Mutational series of a nanobody designed against YoeB

Target, the putative mRNA interferase YoeB: MTYRICILDNAQDDLDWLRKNDRTSYVKCFDLVREIMNDPRSGSGKPERLRYFEKEVYSRRVNQKDRLVYTIYESLQEIDISSFRGHYD

Starting nanobody (VHH), numbered sequentially along the chain: EVQLVESGGGVVQPGRSLRLSCAASGFTFHGFQMHWVRQAPGKGLEWIGNIDSDGITAYNPSLKSLVTISRDDSTNTLYLQMNSLRAEDTAIYYCARARYYIDSSGPTNEIDSWGKGTLVTVSS

Folding the sequences together gives this model.
């Protein structure tokens, strides 16, 4: 039921930046992560499947410009978060 | 390629002080919690302490009065200051990086990268 969240290197950089420069979004990121950990395919921030990737990748809105991007590894019950800032390309 | 390279080890006399360095590369150093861990001959790993991205430290209570951890984010360097060294402080000293995880028990940091270590021998 619950996934283990791994914060990848770039996402950790993004969190550090938000902590120092945008505390509201920083708090929002943890709210989203809590939702993702329990149900990664629905919830706040308009979860959107990113079909460019062969892996199961979603994005959620952190604020007007920033997106939380994550990959679901169902067999491992793990989710890798690759970013909290910017848009995926 | 995360790389952690410890230096400053060697032979020192009891009662002296020693500062170890760890040069970090291959990742954004200032964003990560960093650790010092040591292993005395024939013994298991002993955690010394850590320092987070804000510079806040936590220490093994048995070593707290003897050690100080600091970091210099402008040079990507982690430091361990050791004072009043004794023979039991003879060990290989490792620099380590922790990655941030969140699970049902809450947030945690788990070491995911290690240096090769630097040997400190406290000997008269």
């Amino acid at each position: 039921m619950t996934y283990r969240i791994c914060i990848l290197d770039n996402a950790q950089d993004d969190l550090d930046w938000l902590r120092k420069n945008d505390r509201t979004s920083y708090v929002k990121c943890f709210d989203l992560v809590r939702e993702i950990m329990n149900d990664p395919r629905s919830g706040s921030g308009k979860p959107e499947r990113l079909r460019y990737f062969e892996k199961e990748v979603y994005s959620r809105r952190v604020n007007q410009k920033d997106r939380l991007v994550y990959t679901i590894y169902e067999s491992l019950q793990e989710i890798d978060i690759s970013s909290f800032r910017g848009h995926y390309d | 390629e995360v790389q952690l390279v410890e230096s400053g080890g060697g032979v020192v006399q009891p009662g002296r002080s020693l500062r170890l360095s760890c040069a970090a590369s291959g990742f954004t150093f200032h964003g990560f919690q960093m650790h010092w861990v040591r292993q005395a001959p024939g013994k298991g790993l002993e955690w010394i302490g850590n320092i987070d991205s804000d510079g806040i430290t936590a220490y093994n209570p048995s070593l707290k009065s003897l050690v100080t951890i600091s970091r210099d984010d402008s040079t990507n360097t982690l430091y361990l200051q050791m004072n009043s060294l004794r023979a039991e402080d003879t060990a290989i000293y490792y620099c380590a990086r922790a990655r941030y995880y969140i699970d049902s028990s809450g947030p945690t940091n788990e070491i995911d990268s290690w240096g090769k270590g630097t040997l400190v021998t406290v000997s008269s």

All structures and changes in binding were computational predictions, and none was tested experimentally.

1. The first mutant combined G31Y in CDR1 with S53P in CDR2. In the starting nanobody, G31 made a backbone hydrogen bond to target Q12, and S53 grazed target D16 and R19. The pair was predicted to be deleterious. No reliable complex was obtained, and the effects of the two mutations could not be separated.

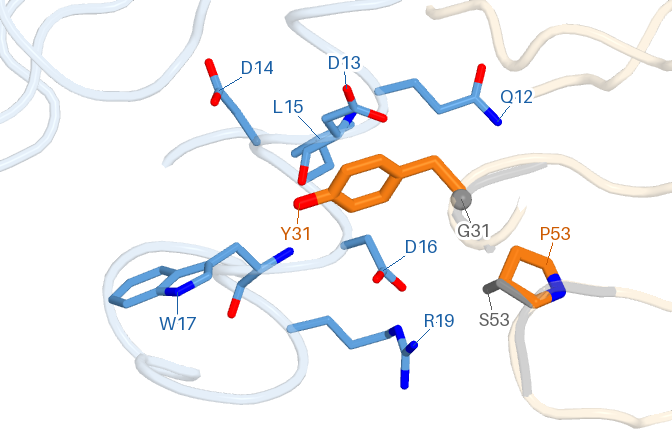
G31Y and S53P overlaid on the starting pose near target Q12 to W17 and R19, with old side chains gray, new ones orange and target residues blue. Here and below, any dashes link polar atoms that lie close in one sampled model; a bond that most other predictions lack is treated as absent in the text.

2. G31Y alone added a large ring where glycine had bonded to target Q12 through its backbone. It was predicted to diminish binding relative to the start. The binding mode was uncertain, leaving the cause open, but the loss did not require S53P.

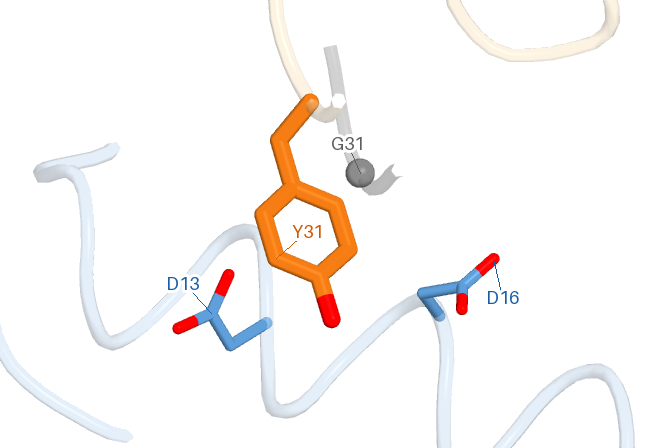
G31Y with target D13 and D16.

3. F32L replaced the CDR1 ring that rested against target D9 and Q12. This mutation was predicted to be deleterious, and the nanobody could not be placed reliably. Leucine may have covered that surface less well than a flat ring.

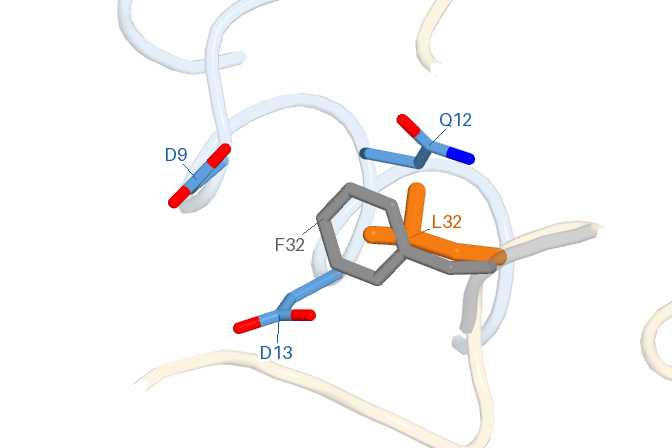
F32L overlaid on the starting pose, with target D9, Q12 and D13.

4. F32D was paired with D103S in CDR3. F32 had lain against target D9 and Q12, while D103 had only brushed target R4 and M37. Diminished binding was predicted, with no dependable structure. A carboxylate at position 32 might have repelled target D9, although neither mutation was examined alone.

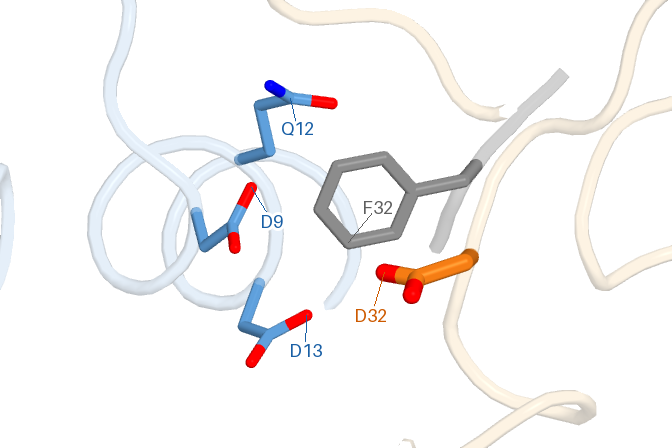
F32D with target D9, Q12 and D13.

5. R99E reversed the charge of a CDR3 arginine that formed a salt bridge with target D9 and a hydrogen bond to the backbone of target I7. The reversal was predicted to be deleterious. Its contacts were unresolved, but replacing attraction to D9 with repulsion was a likely cause.

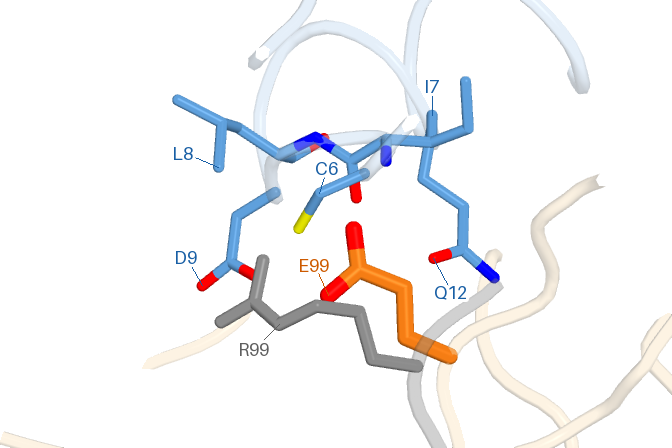
R99E overlaid on the starting pose, with target C6 to D9 and Q12.

6. F32Y added a hydroxyl to the ring contacting target D9 and Q12. It was predicted to be neutral and was not retained. Tyrosine preserved the packing and added hydrogen bonds to the side chain and backbone of D9, whose value may have been offset by the cost of removing water from these groups.

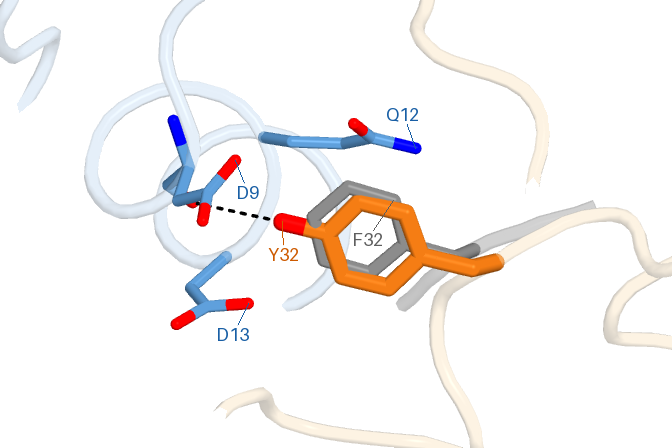
F32Y with target D9, Q12 and D13.

7. F32S exchanged the same ring, beside target D9 and Q12, for a small polar side chain. The mutation was predicted to diminish binding and gave no trustworthy complex. Together with the earlier substitutions, this suggested that position 32 needed enough reach to meet the target helix.

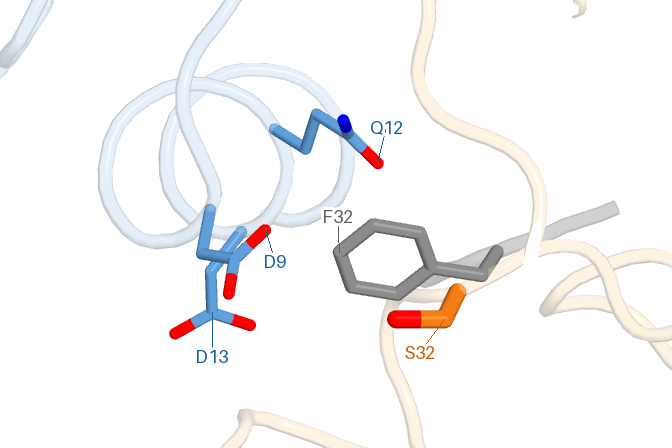
F32S with target D9, Q12 and D13.

8. G31K introduced a long, positive side chain at the site of the backbone bond to target Q12. The predicted effect was deleterious, so the starting nanobody remained the current lead. No reliable model was available to explain this, but positive charge near the target's acidic helix was apparently not sufficient.

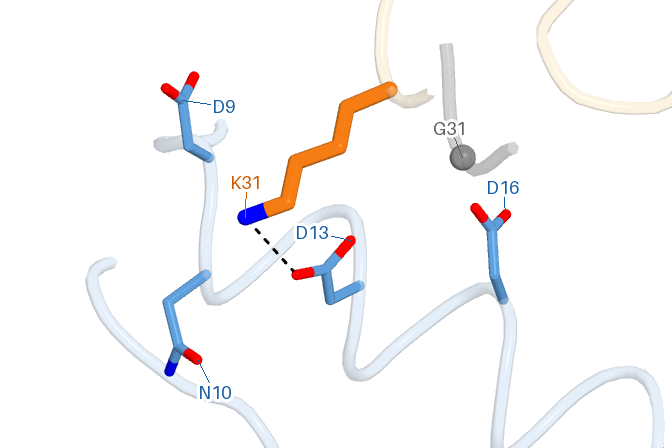
G31K with target D9, N10, D13 and D16.

9. H30Q replaced a CDR1 histidine that hydrogen-bonded to target D16. It was predicted to boost binding, and this mutant became the current lead. Q30 made only glancing contact with target K20, and nanobody T28 lost its packing against target D13, so the contacts did not account for the gain.

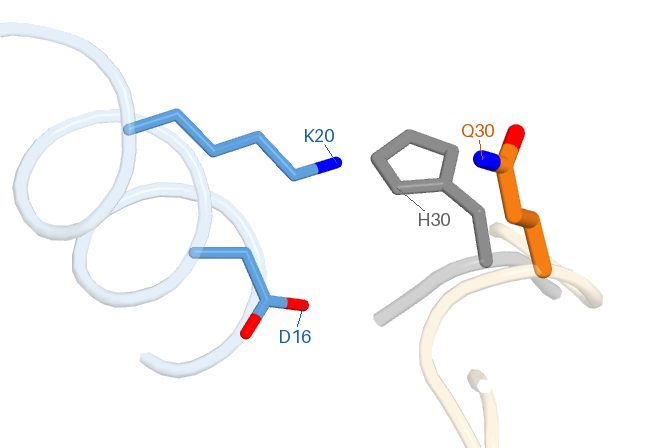
H30Q with target D16 and K20.

10. On the Q30 background, G31Q replaced the glycine whose backbone bonded to target Q12. It was predicted to be deleterious and was dropped. Q31 kept that bond, lay against target D13 and D16 and hydrogen-bonded to D16, while nanobody T28 regained its packing against D13. These added contacts left the loss unexplained.

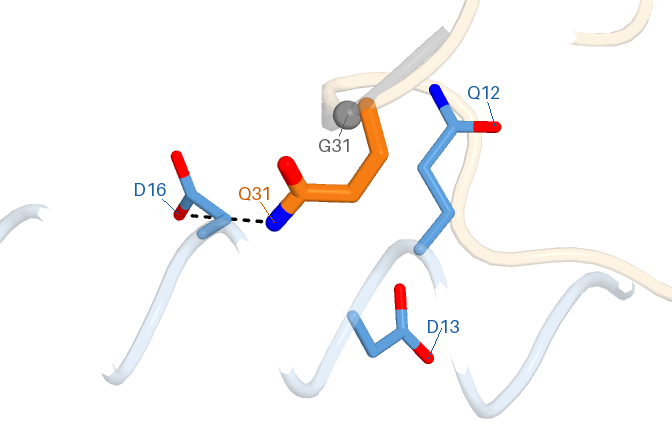
G31Q with target Q12, D13 and D16.

11. Y101L removed the CDR3 ring that lay over R4 and C6 of the target strand. The mutation was predicted to be strongly deleterious, and no well-defined complex emerged. A broad aromatic face, which can stack against arginine, probably suited this surface better than a branched aliphatic group.

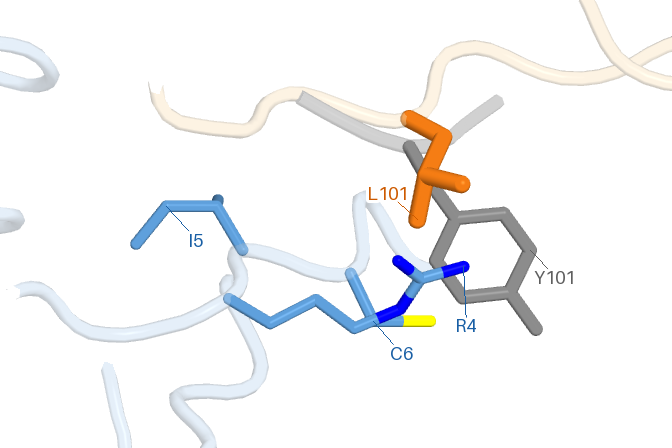
Y101L with target R4, I5 and C6.

12. G31Y and F32R were introduced together. G31 had made its backbone bond to target Q12, and F32 had contacted target D9 and Q12. The combination was predicted to be beneficial and became the current lead. Y31 rested against target D13 and D16, while R32 kept the old packing and added a salt bridge to D9. Nanobody R99 lost its bond to the backbone of target I7. Because G31Y alone had been unfavorable, the salt bridge was a plausible contributor. However, F32R was never isolated, and the earlier G31Y mutant lacked Q30.

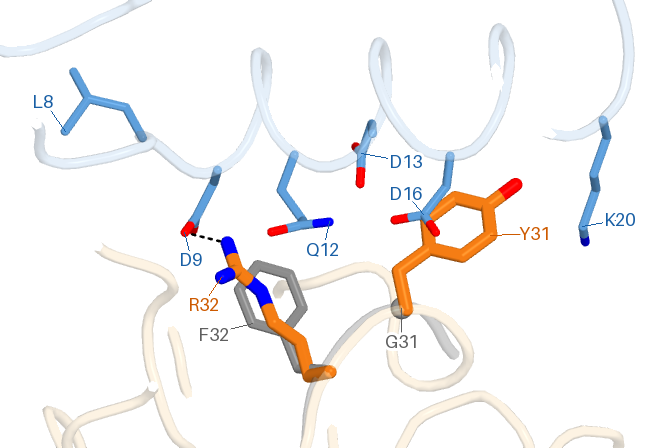
G31Y and F32R with target L8, D9, Q12, D13, D16 and K20.

13. E110Q neutralized the CDR3 glutamate that formed a salt bridge with target R4. This was predicted to diminish binding. Q110 still hydrogen-bonded to R4, suggesting that the negative charge contributed something a neutral group of similar shape could not.

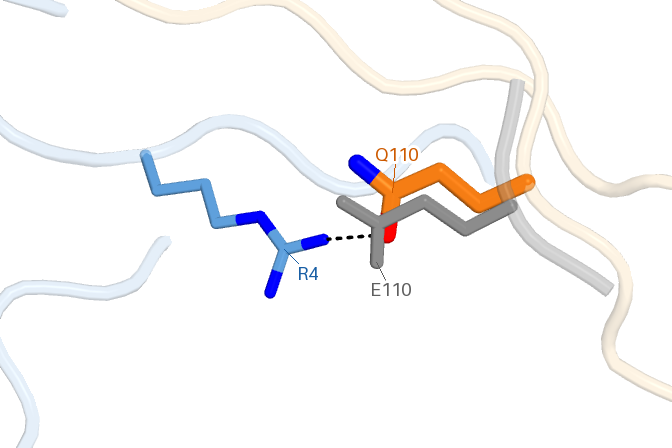
E110Q with target R4.

14. R99W replaced an arginine that, in the current lead, lay against target C6 and paired with target D9. A strongly deleterious effect was predicted, and the bound arrangement was uncertain. As with R99E, loss of the salt bridge was a likely cause, perhaps compounded here by the bulky indole.

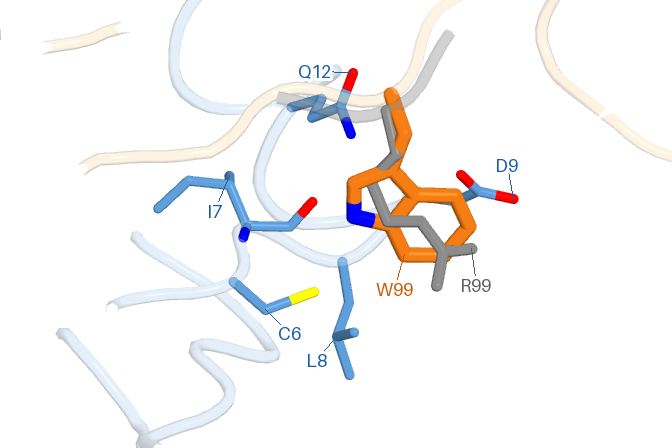
R99W with target C6 to D9 and Q12.

15. Y100L changed a CDR3 tyrosine that shared a backbone hydrogen bond with target I7 and, at this stage, contacted target I7 and Q12. Predicted to boost binding, it was carried forward. L100 kept both interactions with I7, and nanobody R99 recovered its bond to the I7 backbone, although nanobody R32 lost its packing against target D9. The smaller side chain may have let CDR3 settle more favorably along the strand.

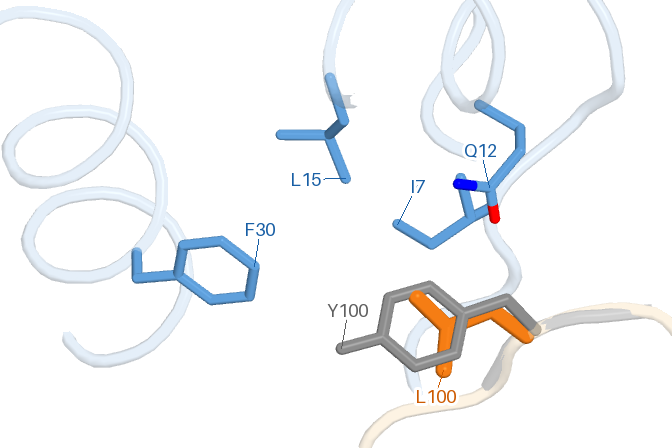
Y100L with target I7, Q12, L15 and F30.

16. R97E reversed the charge of another CDR3 arginine paired with target D9. It was predicted to diminish binding sharply. E97 made no persistent target contact, and nanobody T28 lost its hydrogen bond to target D13, while nanobody I102 gained contact with target I7. The lost salt bridge and an extra negative charge near D9 probably outweighed that new packing.

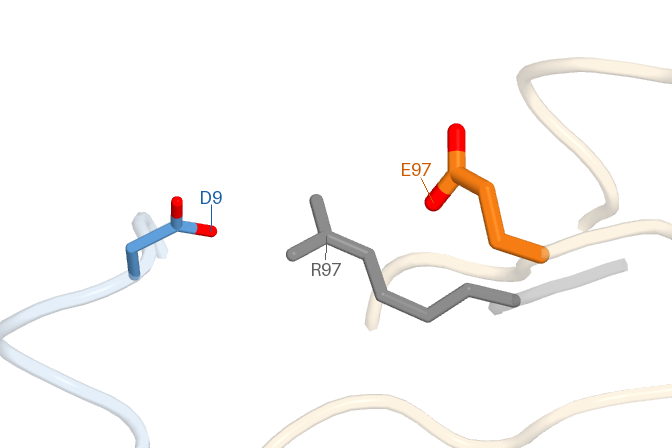
R97E with target D9.

17. Y31R replaced the ring lying against target D13 and D16. The mutation was predicted to be deleterious. R31 nevertheless kept both contacts and formed a salt bridge with D16, while new hydrogen bonds linked nanobody S53 to target R19 and the nanobody L100 backbone to target Q12. The contacts did not explain the result, although lysine and glutamine, also long and flexible, had fared poorly here too.

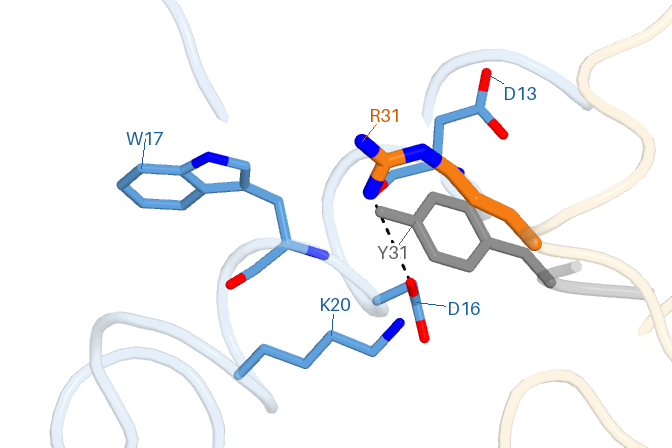
Y31R with target D13, D16, W17 and K20.

18. Y31H put a smaller ring in place of the tyrosine contacting target D13 and D16. It was predicted to be beneficial and was retained. H31 preserved both contacts and added a hydrogen bond to D13, suggesting that a compact polar ring matched this part of the helix.

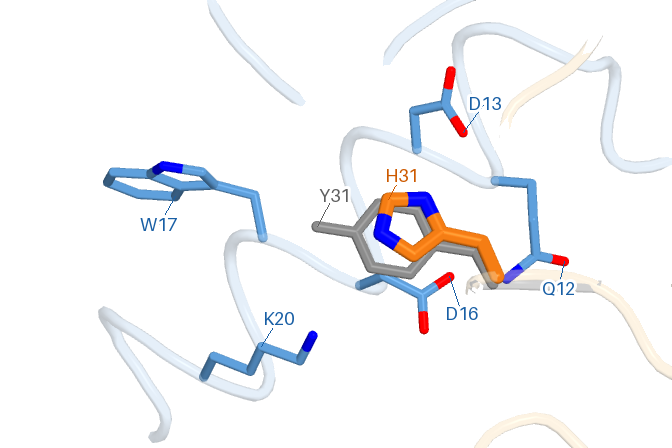
Y31H with target Q12, D13, D16, W17 and K20.

The best design overall was mutant 18, which carried H30Q, G31H, F32R and Y100L relative to the start. It was predicted to bind far better than the starting nanobody, and its interface was modelled with confidence.

Final sequence: EVQLVESGGGVVQPGRSLRLSCAASGFTFQHRQMHWVRQAPGKGLEWIGNIDSDGITAYNPSLKSLVTISRDDSTNTLYLQMNSLRAEDTAIYYCARARLYIDSSGPTNEIDSWGKGTLVTVSS

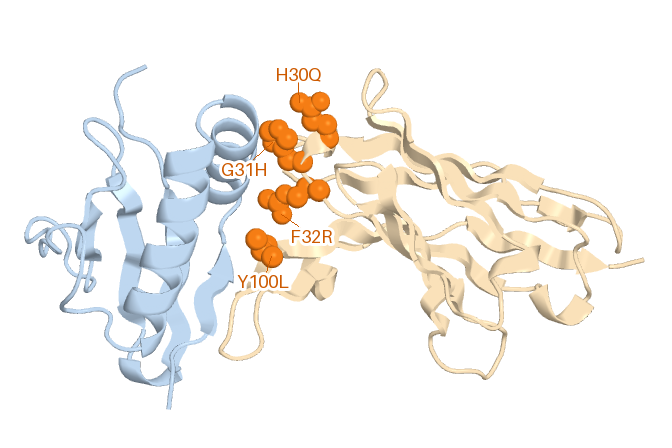
The final complex, with the target pale blue, the nanobody pale orange and side chains differing from the start shown as orange spheres.

Overall, the predictions favored a CDR3 running along the target strand, with the backbones of nanobody residues 100 and 102 bonded to target I7 and I5. Leucine was preferred to tyrosine at 100, whereas tyrosine was strongly preferred to leucine at 101, over target R4 and C6. They also favored specific charge pairs: nanobody arginines at 32, 97 and 99 around target D9, and glutamate at 110 opposite target R4. In CDR1, the preferred setting for R32 included glutamine at 30 and histidine at 31, the latter against target D13 and D16. Nanobody I102 (against target I5, F30 and V33), T28 (bonded to target D13) and D54 (paired with target R19) also lined the interface but were never varied.

The predictions disfavored removing the charges at nanobody positions 97, 99 and 110, losing the ring at 101, and placing shorter side chains at 32 or long, flexible ones at 31. Additional hydrogen bonds or salt bridges did not by themselves ensure better predicted binding.